# Editing an antibody Fv against Thiamine S protein

The target is Thiamine S protein from Bacteroidota, possibly a single domain of it: MATVIIPTPLRKFTDQQASVKLDAETVQAAIDRLIELYPVLAQHLLDKEGQVRAFVRIFLEDEDILALDGPNTALKSDSTLSIIPAIAGGIDL

The starting design is an antibody Fv: VH: QVQLVQSGAEVKKPGASVKVSCKASGYTFKIYIFHWVRQAPGQGLEWMGYISYFDGDTNYHQNFKDRVTMTRDTSISTAYMELSRLRSDDTAVYYCAREDLLEDYFGFLDPWGQGTTVTVSS VL: DIVMSQSPSSLSASVGDRVTITCKSSQSVYSSFFEDNLFAWYQQKPGKSPKLLIYWADDRASGVPDRFSGSGSGTDFTLTISSLQPEDFATYYCQQSRSGWTFGQGTKLEIK

Predicted structure:
């Protein structure tokens, strides 16, 4: 199972879980499964077209998936994903 | 735990440049931001800007934008802040500080380096 | 920039006193995305670097004694030290990160 690390400010939307383990073959599948488990995350992670928000960064280990295959990036059973909202000083929400 | 160690004190003349280093140790992941904050003698804290350690992206406060350059060298876990065209009112302690984008304290600065005193005098 | 105004600028107090410091921002620092305030308090002792004390307006950083508490939302924030200890004499700064990064001017807490 891959592990998705939830940043501290979003843990109130994942029942205070710092991480979520799930089965997924790609990053996109992992995000879909995460939202299936915690539907409230959809409004935080996805735009109104259902795409991951531009200011949400996703890392496989310590690599930004944009430097890999993006949402189609393959996962292994020991993969760790990290969800990073953009730097707070750069976000006017 | 994570520590930030800065380069030593500098004495400069007006018009010169200074480059301050900030070396990070104890990091397991590389998803963090280096911030630079200065403090003139007897004064408060002034945010100068940041550099994203993981991709090198920078954001400078308008007051420093034309004189500051922030860089990093991921091979030695080090960030740099260079301030050019120094003047006497640039005399201050310059701090680096970390923003961790993954763990606790997202959006806030912890830890801070020990500070680097820069004195600009004729 | 969002202006952060602290009150008082300085105060004298005795060990054991209850101390209250306030900070007002020129604009709300509440984030609807995070459903919380992008607001912190830092402590700085003479000759030392600042130390994170309170984040998200009311959460204590690791190792911070529970005599320190934060409160407030939006534009009005308060730091309270319930029973002042000798090691608490320092300068305290508020800070927002909702829009840019700005600090208050500081509140110097001195021993009486």
């Amino acid at each position: 199972m891959a592990t998705v690390i939830i940043p501290t400010p979003l843990r109130k939307f994942t029942d205070q879980q710092a991480s979520v383990k799930l089965d997924a073959e790609t990053v996109q599948a992992a995000i879909d499964r995460l939202i299936e488990l915690y539907p409230v995350l959809a409004q935080h992670l996805l735009d109104k077209e259902g795409q991951v928000r531009a200011f949400v960064r996703i890392f496989l280990e310590d690599e930004d998936i944009l430097a890999l295959d993006g949402p189609n990036t393959a996962l292994k059973s020991d993969s760790t994903l990290s969800i990073i909202p953009a730097i707070a000083g750069g976000i006017d929400l | 735990q994570v520590q930030l160690v800065q380069s030593g004190a500098e004495v400069k003349k007006p018009g010169a440049s200074v480059k301050v280093s900030c070396k990070a140790s104890g990091y397991t992941f590389k998803i963090y931001i280096f911030h630079w904050v200065r403090q003139a003698p007897g004064q408060g804290l002034e945010w100068m800007g940041y550099i994203s350690y993981f991709d090198g992206d920078t954001n400078y406060h308008q007051n420093f934008k034309d004189r500051v350059t922030m860089t990093r060298d991921t091979s030695i876990s080090t960030a740099y802040m260079e301030l050019s065209r120094l003047r006497s009112d640039d005399t201050a302690v310059y701090y680096c500080a970390r923003e961790d984008l993954l763990e606790d304290y997202f959006g806030f600065l912890d830890p801070w380096g020990q500070g680097t005193t820069v004195t600009v005098s004729s | 920039d969002i202006v952060m105004s602290q009150s008082p600028s300085s105060l004298s107090a005795s060990v054991g006193d209850r101390v209250t410091i306030t900070c007002k921002s020129s604009q709300s620092v509440y984030s609807s995305f995070f459903e919380d305030n992008l607001f912190a308090w830092y402590q700085q002792k003479p000759g030392k670097s600042p130390k994170l004390l309170i984040y998200w307006a009311d959460d204590r950083a690791s190792g911070v004694p529970d005599r320190f508490s934060g409160s407030g939302s939006g534009t009005d924030f308060t730091l309270t030290i319930s029973s002042l200890q000798p090691e608490d004499f320092a300068t305290y700064y508020c800070q927002q990160s909702r829009s840019g990064w700005t600090f208050g001017q500081g509140t110097k807490l001195e021993i009486k």

All structures and outcomes here are a model's predictions, plausible but never measured. Numbering runs sequentially along each chain rather than by an antibody scheme.

At the start, heavy-chain Ile31, Leu101 and Leu102 gather around target Ile84, while heavy-chain Phe106 and light-chain Phe34 cover target Pro9 and Pro85. Salt bridges join heavy-chain Asp55 to target Arg57, heavy-chain Glu103 to target Arg11, and light-chain Arg98 to target Asp92.

## Step 1: heavy-chain Ser52→Phe, Phe54→Tyr, Leu109→Phe; light-chain Ser97→Val

Of these residues, only heavy-chain Phe54 makes firm contact, against target Arg57 and Phe59. When the edits enter the starting design, predicted binding improves, making this the current lead.

Heavy-chain Tyr54 keeps target Phe59 and hydrogen-bonds to Glu63 and the Asp64 backbone, while heavy-chain Phe52 covers target Arg57. The added hydroxyl plausibly suits this polar loop, though its contribution is not isolated.

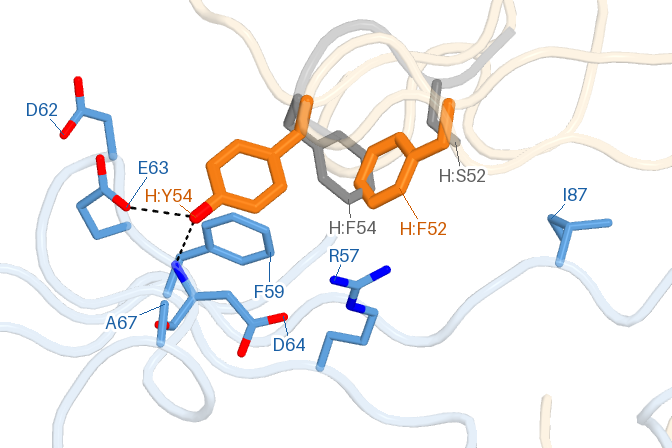
Heavy-chain Phe54→Tyr and Ser52→Phe (old side chains gray, new orange) beside target Arg57, Phe59, Glu63 and Asp64 (blue). In every panel, a dashed line is a polar contact in that particular model; only those that persist from model to model count as bonds in the text.

## Step 2: heavy-chain Tyr54→Arg, Phe106→Tyr

Heavy-chain Tyr54 spans target Phe59 and the acidic loop; heavy-chain Phe106 lies on target Pro7, Pro9, Pro85 and Ile87. What the pair does to predicted binding is weaken it, so the lead stands.

Heavy-chain Arg54 forms salt bridges with target Asp62 and Glu63 but leaves Phe59. Heavy-chain Tyr106 keeps its neighbors and bonds to the target Pro85 backbone, while links to target Thr8 and Arg11 disappear elsewhere. The new polar contacts apparently cannot repay these losses.

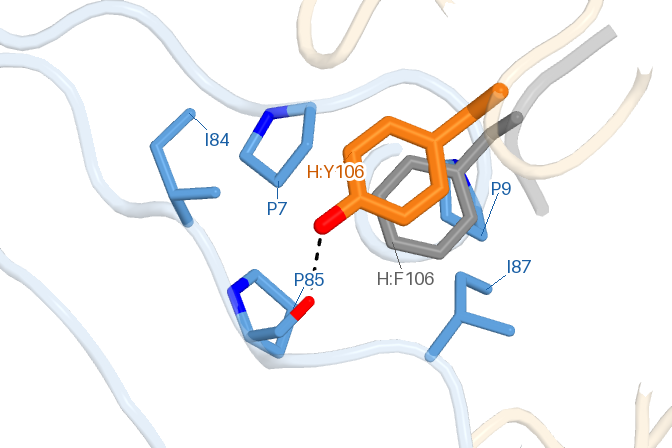
Heavy-chain Phe106→Tyr among target Pro7, Pro9, Pro85 and Ile87.

## Step 3: heavy-chain Glu99→Asp, Leu102→Glu, Glu103→Ser, Phe106→Gly

In order, the old residues graze target Ile87, cover the patch around Ile84, pair with Arg11 and rest on the prolines. The modelled hold after this change: looser. The edits are dropped.

Heavy-chain Glu102 hydrogen-bonds to target Ser82 but gives up Ile5 and Pro7, and heavy-chain Gly106 makes no lasting contact. Lost hydrophobic coverage is a likely cost.

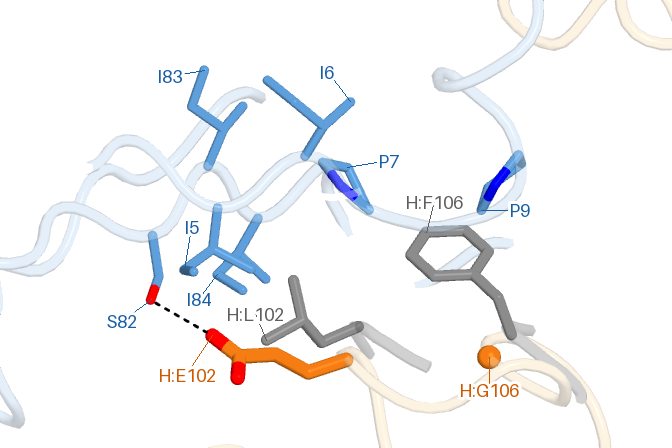
Heavy-chain Leu102→Glu and Phe106→Gly near target Ile5, Pro7, Pro9, Ser82 and Ile84.

## Step 4: light-chain Phe34→Met, Trp56→Leu, Arg98→Lys, Ser99→Asn

Both light-chain aromatics touch target Pro9, with the phenylalanine also reaching Pro85 and Ile87; the other two residues skim the target's tail. With these edits, binding is predicted to weaken, and the lead stays.

Light-chain Met34 retains target Pro9 but loses Pro85 and Ile87, and light-chain Leu56 falls out of contact. A salt bridge from light-chain Lys98 to target Asp92 seems insufficient to replace the broad rings.

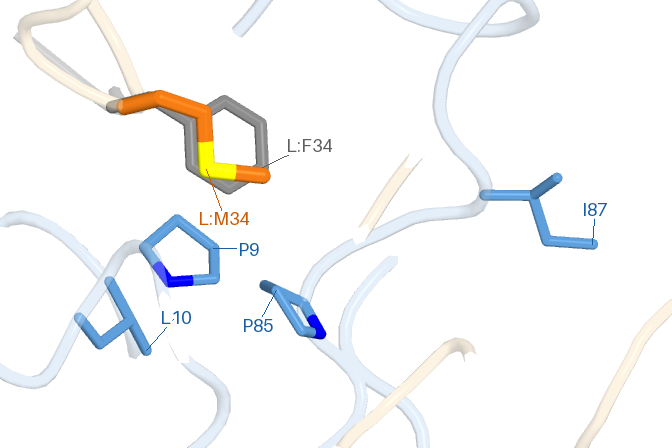
Light-chain Phe34→Met beside target Pro9, Leu10, Pro85 and Ile87.

## Step 5: heavy-chain Gly107→Phe; light-chain Trp101→Tyr

Heavy-chain Gly107 only brushes target Ile87, and light-chain Trp101 rests against target Gly89. These edits strengthen computed binding and are carried forward.

Heavy-chain Phe107 lies along target Ala86, Ala88 and Gly89, while light-chain Tyr101 makes only faint contact. Such small target residues leave room for a ring, so filling that space may explain the pair's gain.

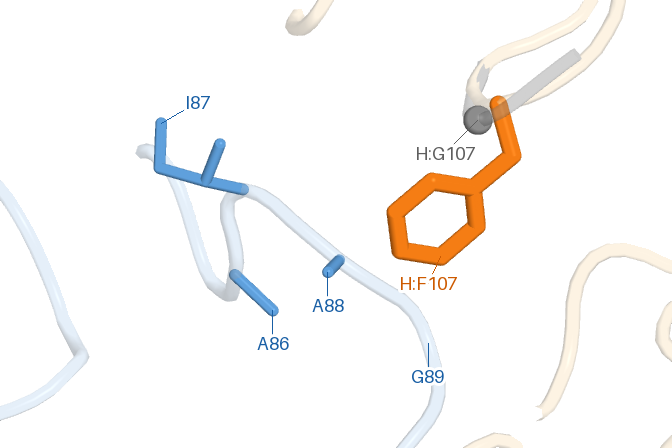
Heavy-chain Gly107→Phe alongside target Ala86, Ile87, Ala88 and Gly89.

## Step 6: heavy-chain Tyr54→Asn, Glu99→Ile; light-chain Ser32→His, Glu35→Gln

Heavy-chain Tyr54 holds target Phe59, Glu63 and Asp64, and heavy-chain Glu99 grazes target Ile87. Light-chain Ser32 and Glu35 hydrogen-bond to target Asp92 and Lys12, respectively. The expected effect is a looser hold, and nothing is kept.

Heavy-chain Asn54 scarcely reaches the target, and both light-chain positions lose their hydrogen bonds. Any of these losses could contribute.

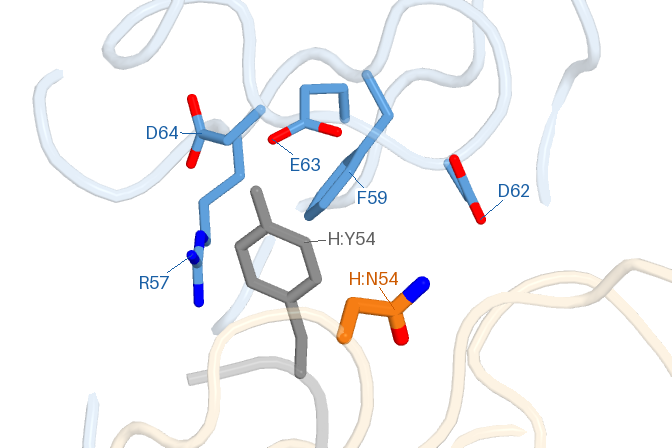
Heavy-chain Tyr54→Asn near target Phe59, Asp62, Glu63 and Asp64.

## Step 7: heavy-chain Asp104→Ser; light-chain Ser31→Met, Phe34→Ile, Arg98→Tyr

Heavy-chain Asp104 bonds through its backbone to target Thr8. Light-chain Ser31 and Arg98 engage target Asp92, and light-chain Phe34 covers target Pro9, Pro85 and Ile91. When the edits are introduced, predicted binding falls sharply, so the lead remains.

Both side-chain links to target Asp92 vanish, and light-chain Ile34 misses target Pro85 and Ile91. Removing an acid's partners while shrinking the hydrophobic cover probably compounds the damage.

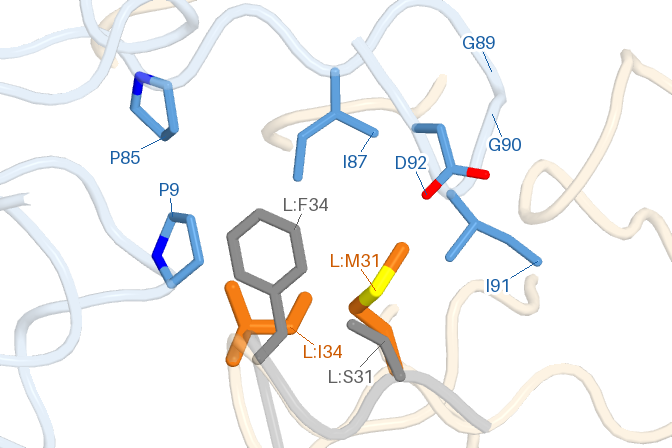
Light-chain Phe34→Ile and Ser31→Met with target Pro9, Pro85, Ile91 and Asp92.

## Step 8: heavy-chain Lys30→Arg, Glu99→Asp, Glu103→Ser, Phe106→Met

Heavy-chain Lys30 and Glu103 pair with target Glu63 and Arg11, respectively; heavy-chain Glu99 is peripheral, and heavy-chain Phe106 covers the target's prolines. What this set does to modelled binding is strengthen it, and it becomes the current lead.

Heavy-chain Arg30 bridges both target Asp62 and Glu63, heavy-chain Met106 preserves the proline contacts, and heavy-chain Asp104 takes over target Arg11. The edits at heavy-chain 99 and 103 also appeared in step 3, so the difference probably lies in retained hydrophobic coverage, arginine's wider reach or the altered lead.

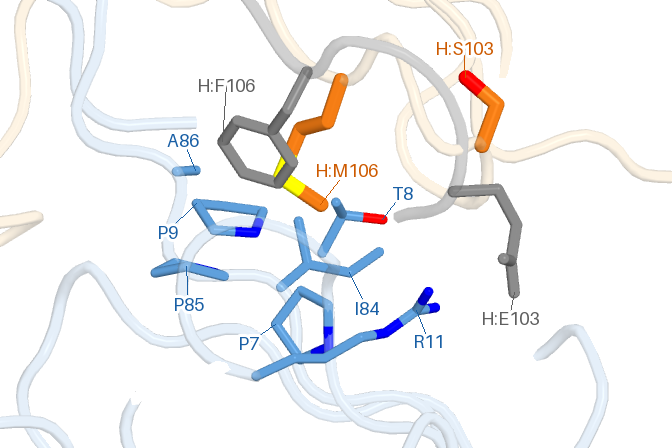
Heavy-chain Phe106→Met and Glu103→Ser near target Pro7, Thr8, Pro9, Arg11 and Pro85.

## Step 9: heavy-chain Arg30→Lys, Tyr54→Phe, Phe107→Pro; light-chain Glu35→Asp

Heavy-chain Arg30 and Tyr54 grip the target's acidic loop, heavy-chain Phe107 meets target Ala88, and light-chain Glu35 meets target Phe13. The predicted hold: much looser. The set is discarded.

Heavy-chain Lys30 disengages, heavy-chain Phe54 lacks the hydrogen bonds, and the other two positions lose their packing. Releasing the acidic loop likely matters, and proline may also distort the binder's own loop.

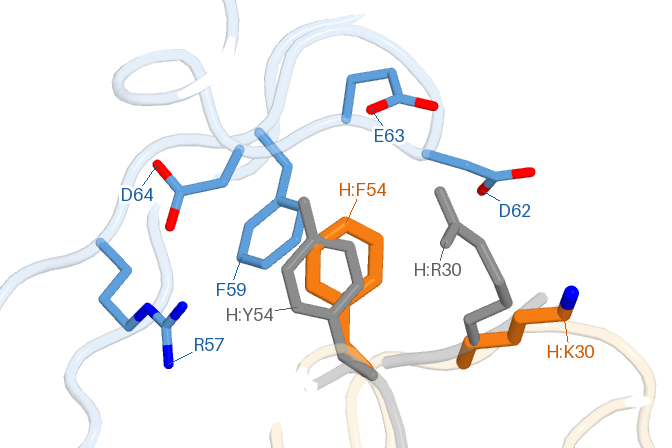
Heavy-chain Tyr54→Phe and Arg30→Lys beside target Phe59, Asp62, Glu63 and Asp64.

## Step 10: heavy-chain Asp57→Glu; light-chain Glu35→Asp

Heavy-chain Asp57 has no stable contact; light-chain Glu35 leans on target Phe13 and bonds through its backbone to Lys12. With both edits introduced, predicted binding is essentially unchanged, and the lead is retained.

The longer heavy-chain Glu57 forms a salt bridge with target Arg57, while the shorter light-chain Asp35 keeps target Lys12 but loses Phe13. The effects may be small or may cancel.

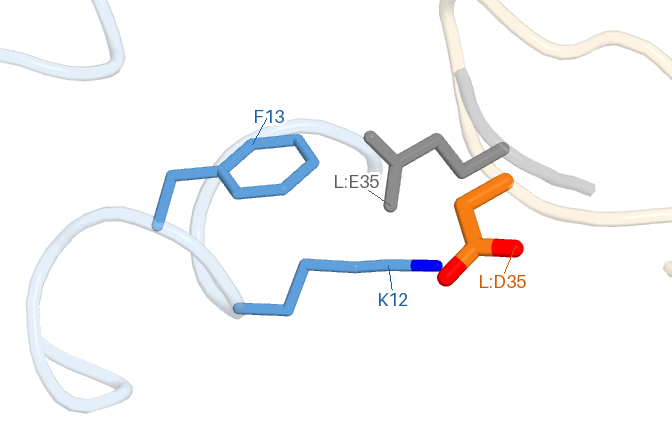
Light-chain Glu35→Asp next to target Lys12 and Phe13.

## Step 11: heavy-chain Arg30→Tyr, Ile33→Tyr, Leu101→Ile, Ser103→Gln

Heavy-chain Arg30 pairs with target Asp62 and Glu63, heavy-chain Leu101 contacts target Ile84, and the others touch little. The edits greatly weaken computed binding and are set aside.

Heavy-chain Ile101 keeps target Ile84 and heavy-chain Tyr33 gains target Ile87, but neutral heavy-chain Tyr30 cannot form salt bridges. The missing charge is a reasonable suspect.

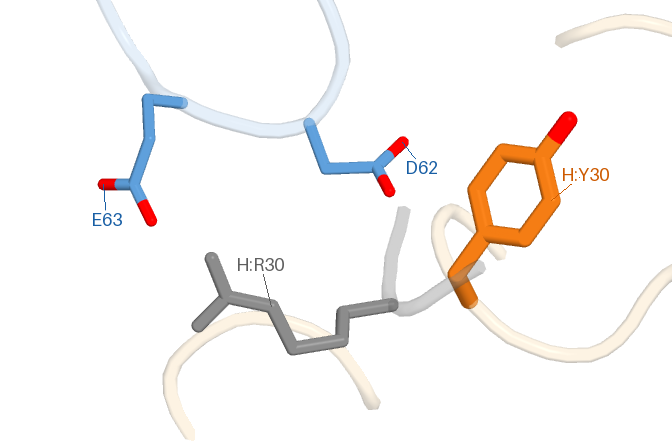
Heavy-chain Arg30→Tyr facing target Asp62 and Glu63.

## Step 12: heavy-chain Met106→Glu; light-chain Glu35→Asp

Heavy-chain Met106 nestles against target Pro7, Pro9 and Pro85, and light-chain Glu35 against target Phe13. The effect on the modelled hold: far looser. The lead is unchanged.

Heavy-chain Glu106 only skims the patch, and light-chain Asp35 again loses target Phe13. Because step 10 tolerated that light-chain edit, the likelier cause is a charge placed against nonpolar proline rings.

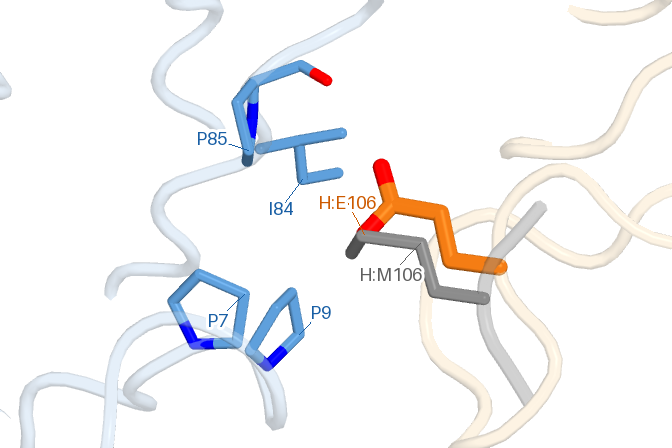
Heavy-chain Met106→Glu among target Pro7, Pro9, Ile84 and Pro85.

## Step 13: heavy-chain Arg30→Tyr, Ile33→Thr, Leu101→Trp; light-chain Phe33→Val

Heavy-chain Arg30 and Leu101 meet the target's acidic loop and Ile84, respectively, while heavy-chain Ile33 has no firm partner. Light-chain Phe33 spans target His44, Phe55, Pro85 and Ile87. When these edits enter the current lead, predicted binding drops steeply, and they are rejected.

The salt bridges disappear again, and the light-chain Val33 side chain covers only target Phe55. These losses probably outweigh the added reach of heavy-chain Trp101 to target Ala86.

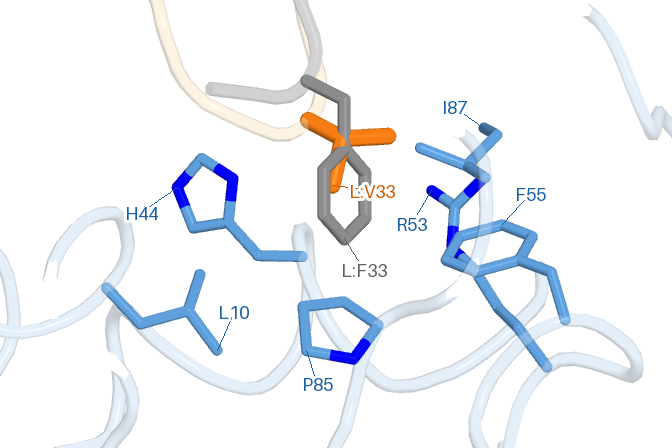
Light-chain Phe33→Val with target His44, Phe55, Pro85 and Ile87.

## Step 14: heavy-chain Leu102→Ser; light-chain Phe33→Leu

Heavy-chain Leu102 sits on target Ile84, and light-chain Phe33 stretches from target His44 to Ile87. What the pair does to expected binding is weaken it, so neither edit is kept.

Heavy-chain Ser102 loses contact. Light-chain Leu33 holds target His44 and Phe55 but trades Pro85 and Ile87 for Leu93. Both smaller side chains seem to leave hydrophobic surface less covered.

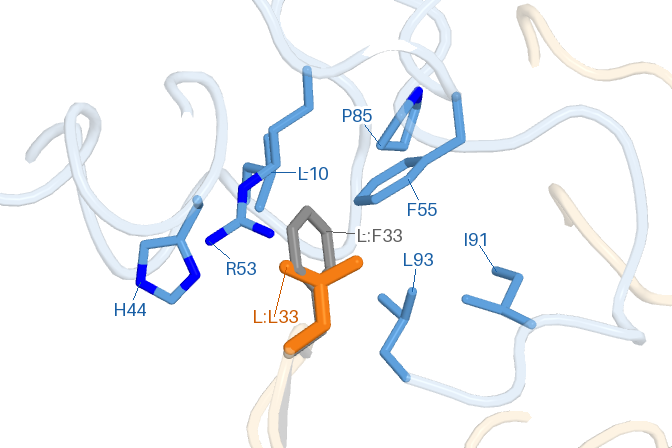
Light-chain Phe33→Leu near target His44, Phe55, Pro85 and Leu93.

## Step 15: heavy-chain Phe52→Tyr, Leu102→Val, Phe107→Val; light-chain Gly100→Ala

Heavy-chain Leu102 and Phe107 contact target Ile84 and Ala88, respectively; the other two touch the target lightly. The predicted hold: much looser. The lead stays.

Heavy-chain Val102 retreats from target Ile84, heavy-chain Val107 shifts to target Ile87, and light-chain Ala100 gains a backbone bond to target Gly89. Valine may be too short, but these modest shifts do not fully explain so large a drop.

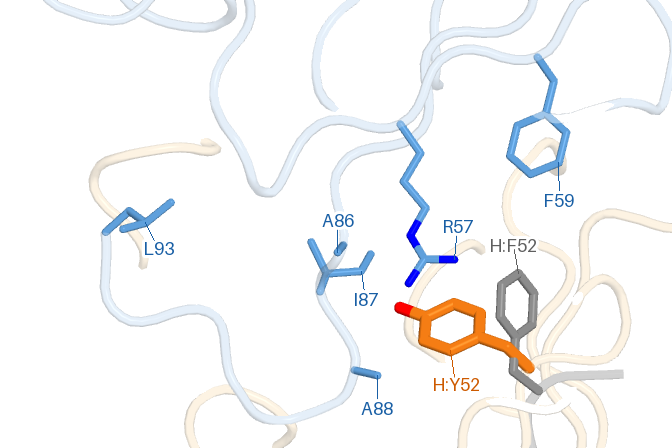
Heavy-chain Phe52→Tyr near target Arg57, Phe59 and Leu93.

## The resulting design

The best design is the lead from step 8: VH: QVQLVQSGAEVKKPGASVKVSCKASGYTFRIYIFHWVRQAPGQGLEWMGYIFYYDGDTNYHQNFKDRVTMTRDTSISTAYMELSRLRSDDTAVYYCARDDLLSDYMFFFDPWGQGTTVTVSS VL: DIVMSQSPSSLSASVGDRVTITCKSSQSVYSSFFEDNLFAWYQQKPGKSPKLLIYWADDRASGVPDRFSGSGSGTDFTLTISSLQPEDFATYYCQQVRSGYTFGQGTKLEIK

It carries heavy-chain Lys30→Arg, Ser52→Phe, Phe54→Tyr, Glu99→Asp, Glu103→Ser, Phe106→Met, Gly107→Phe and Leu109→Phe, plus light-chain Ser97→Val and Trp101→Tyr. It is predicted to bind far better than the start, through a confidently modelled interface.

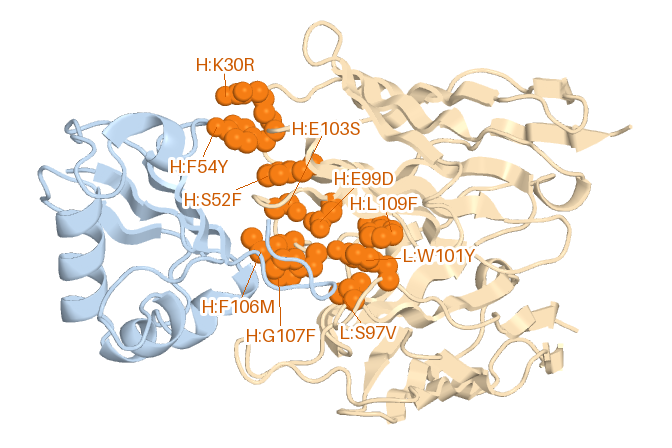
The final complex, with the target pale blue, the binder pale orange and side chains that differ from the start as orange spheres.

## What this target wants

The predictions favor a hydrophobic center: methionine or phenylalanine at heavy-chain 106 and aromatics at light-chain 33, 34 and 56 around the target's prolines. They also favor leucines at heavy-chain 101 and 102 on target Ile84, and a ring at heavy-chain 107 beside target Ala88.

At the rim, they favor heavy-chain Arg30 against target Asp62 and Glu63, heavy-chain Tyr54 linking target Phe59 to that loop, and an acid such as heavy-chain Asp104 near target Arg11.

They disfavor charges or smaller side chains across most of the center, and losing the bonds to the acidic loop. Since edits always came in groups, each single-position preference remains an inference.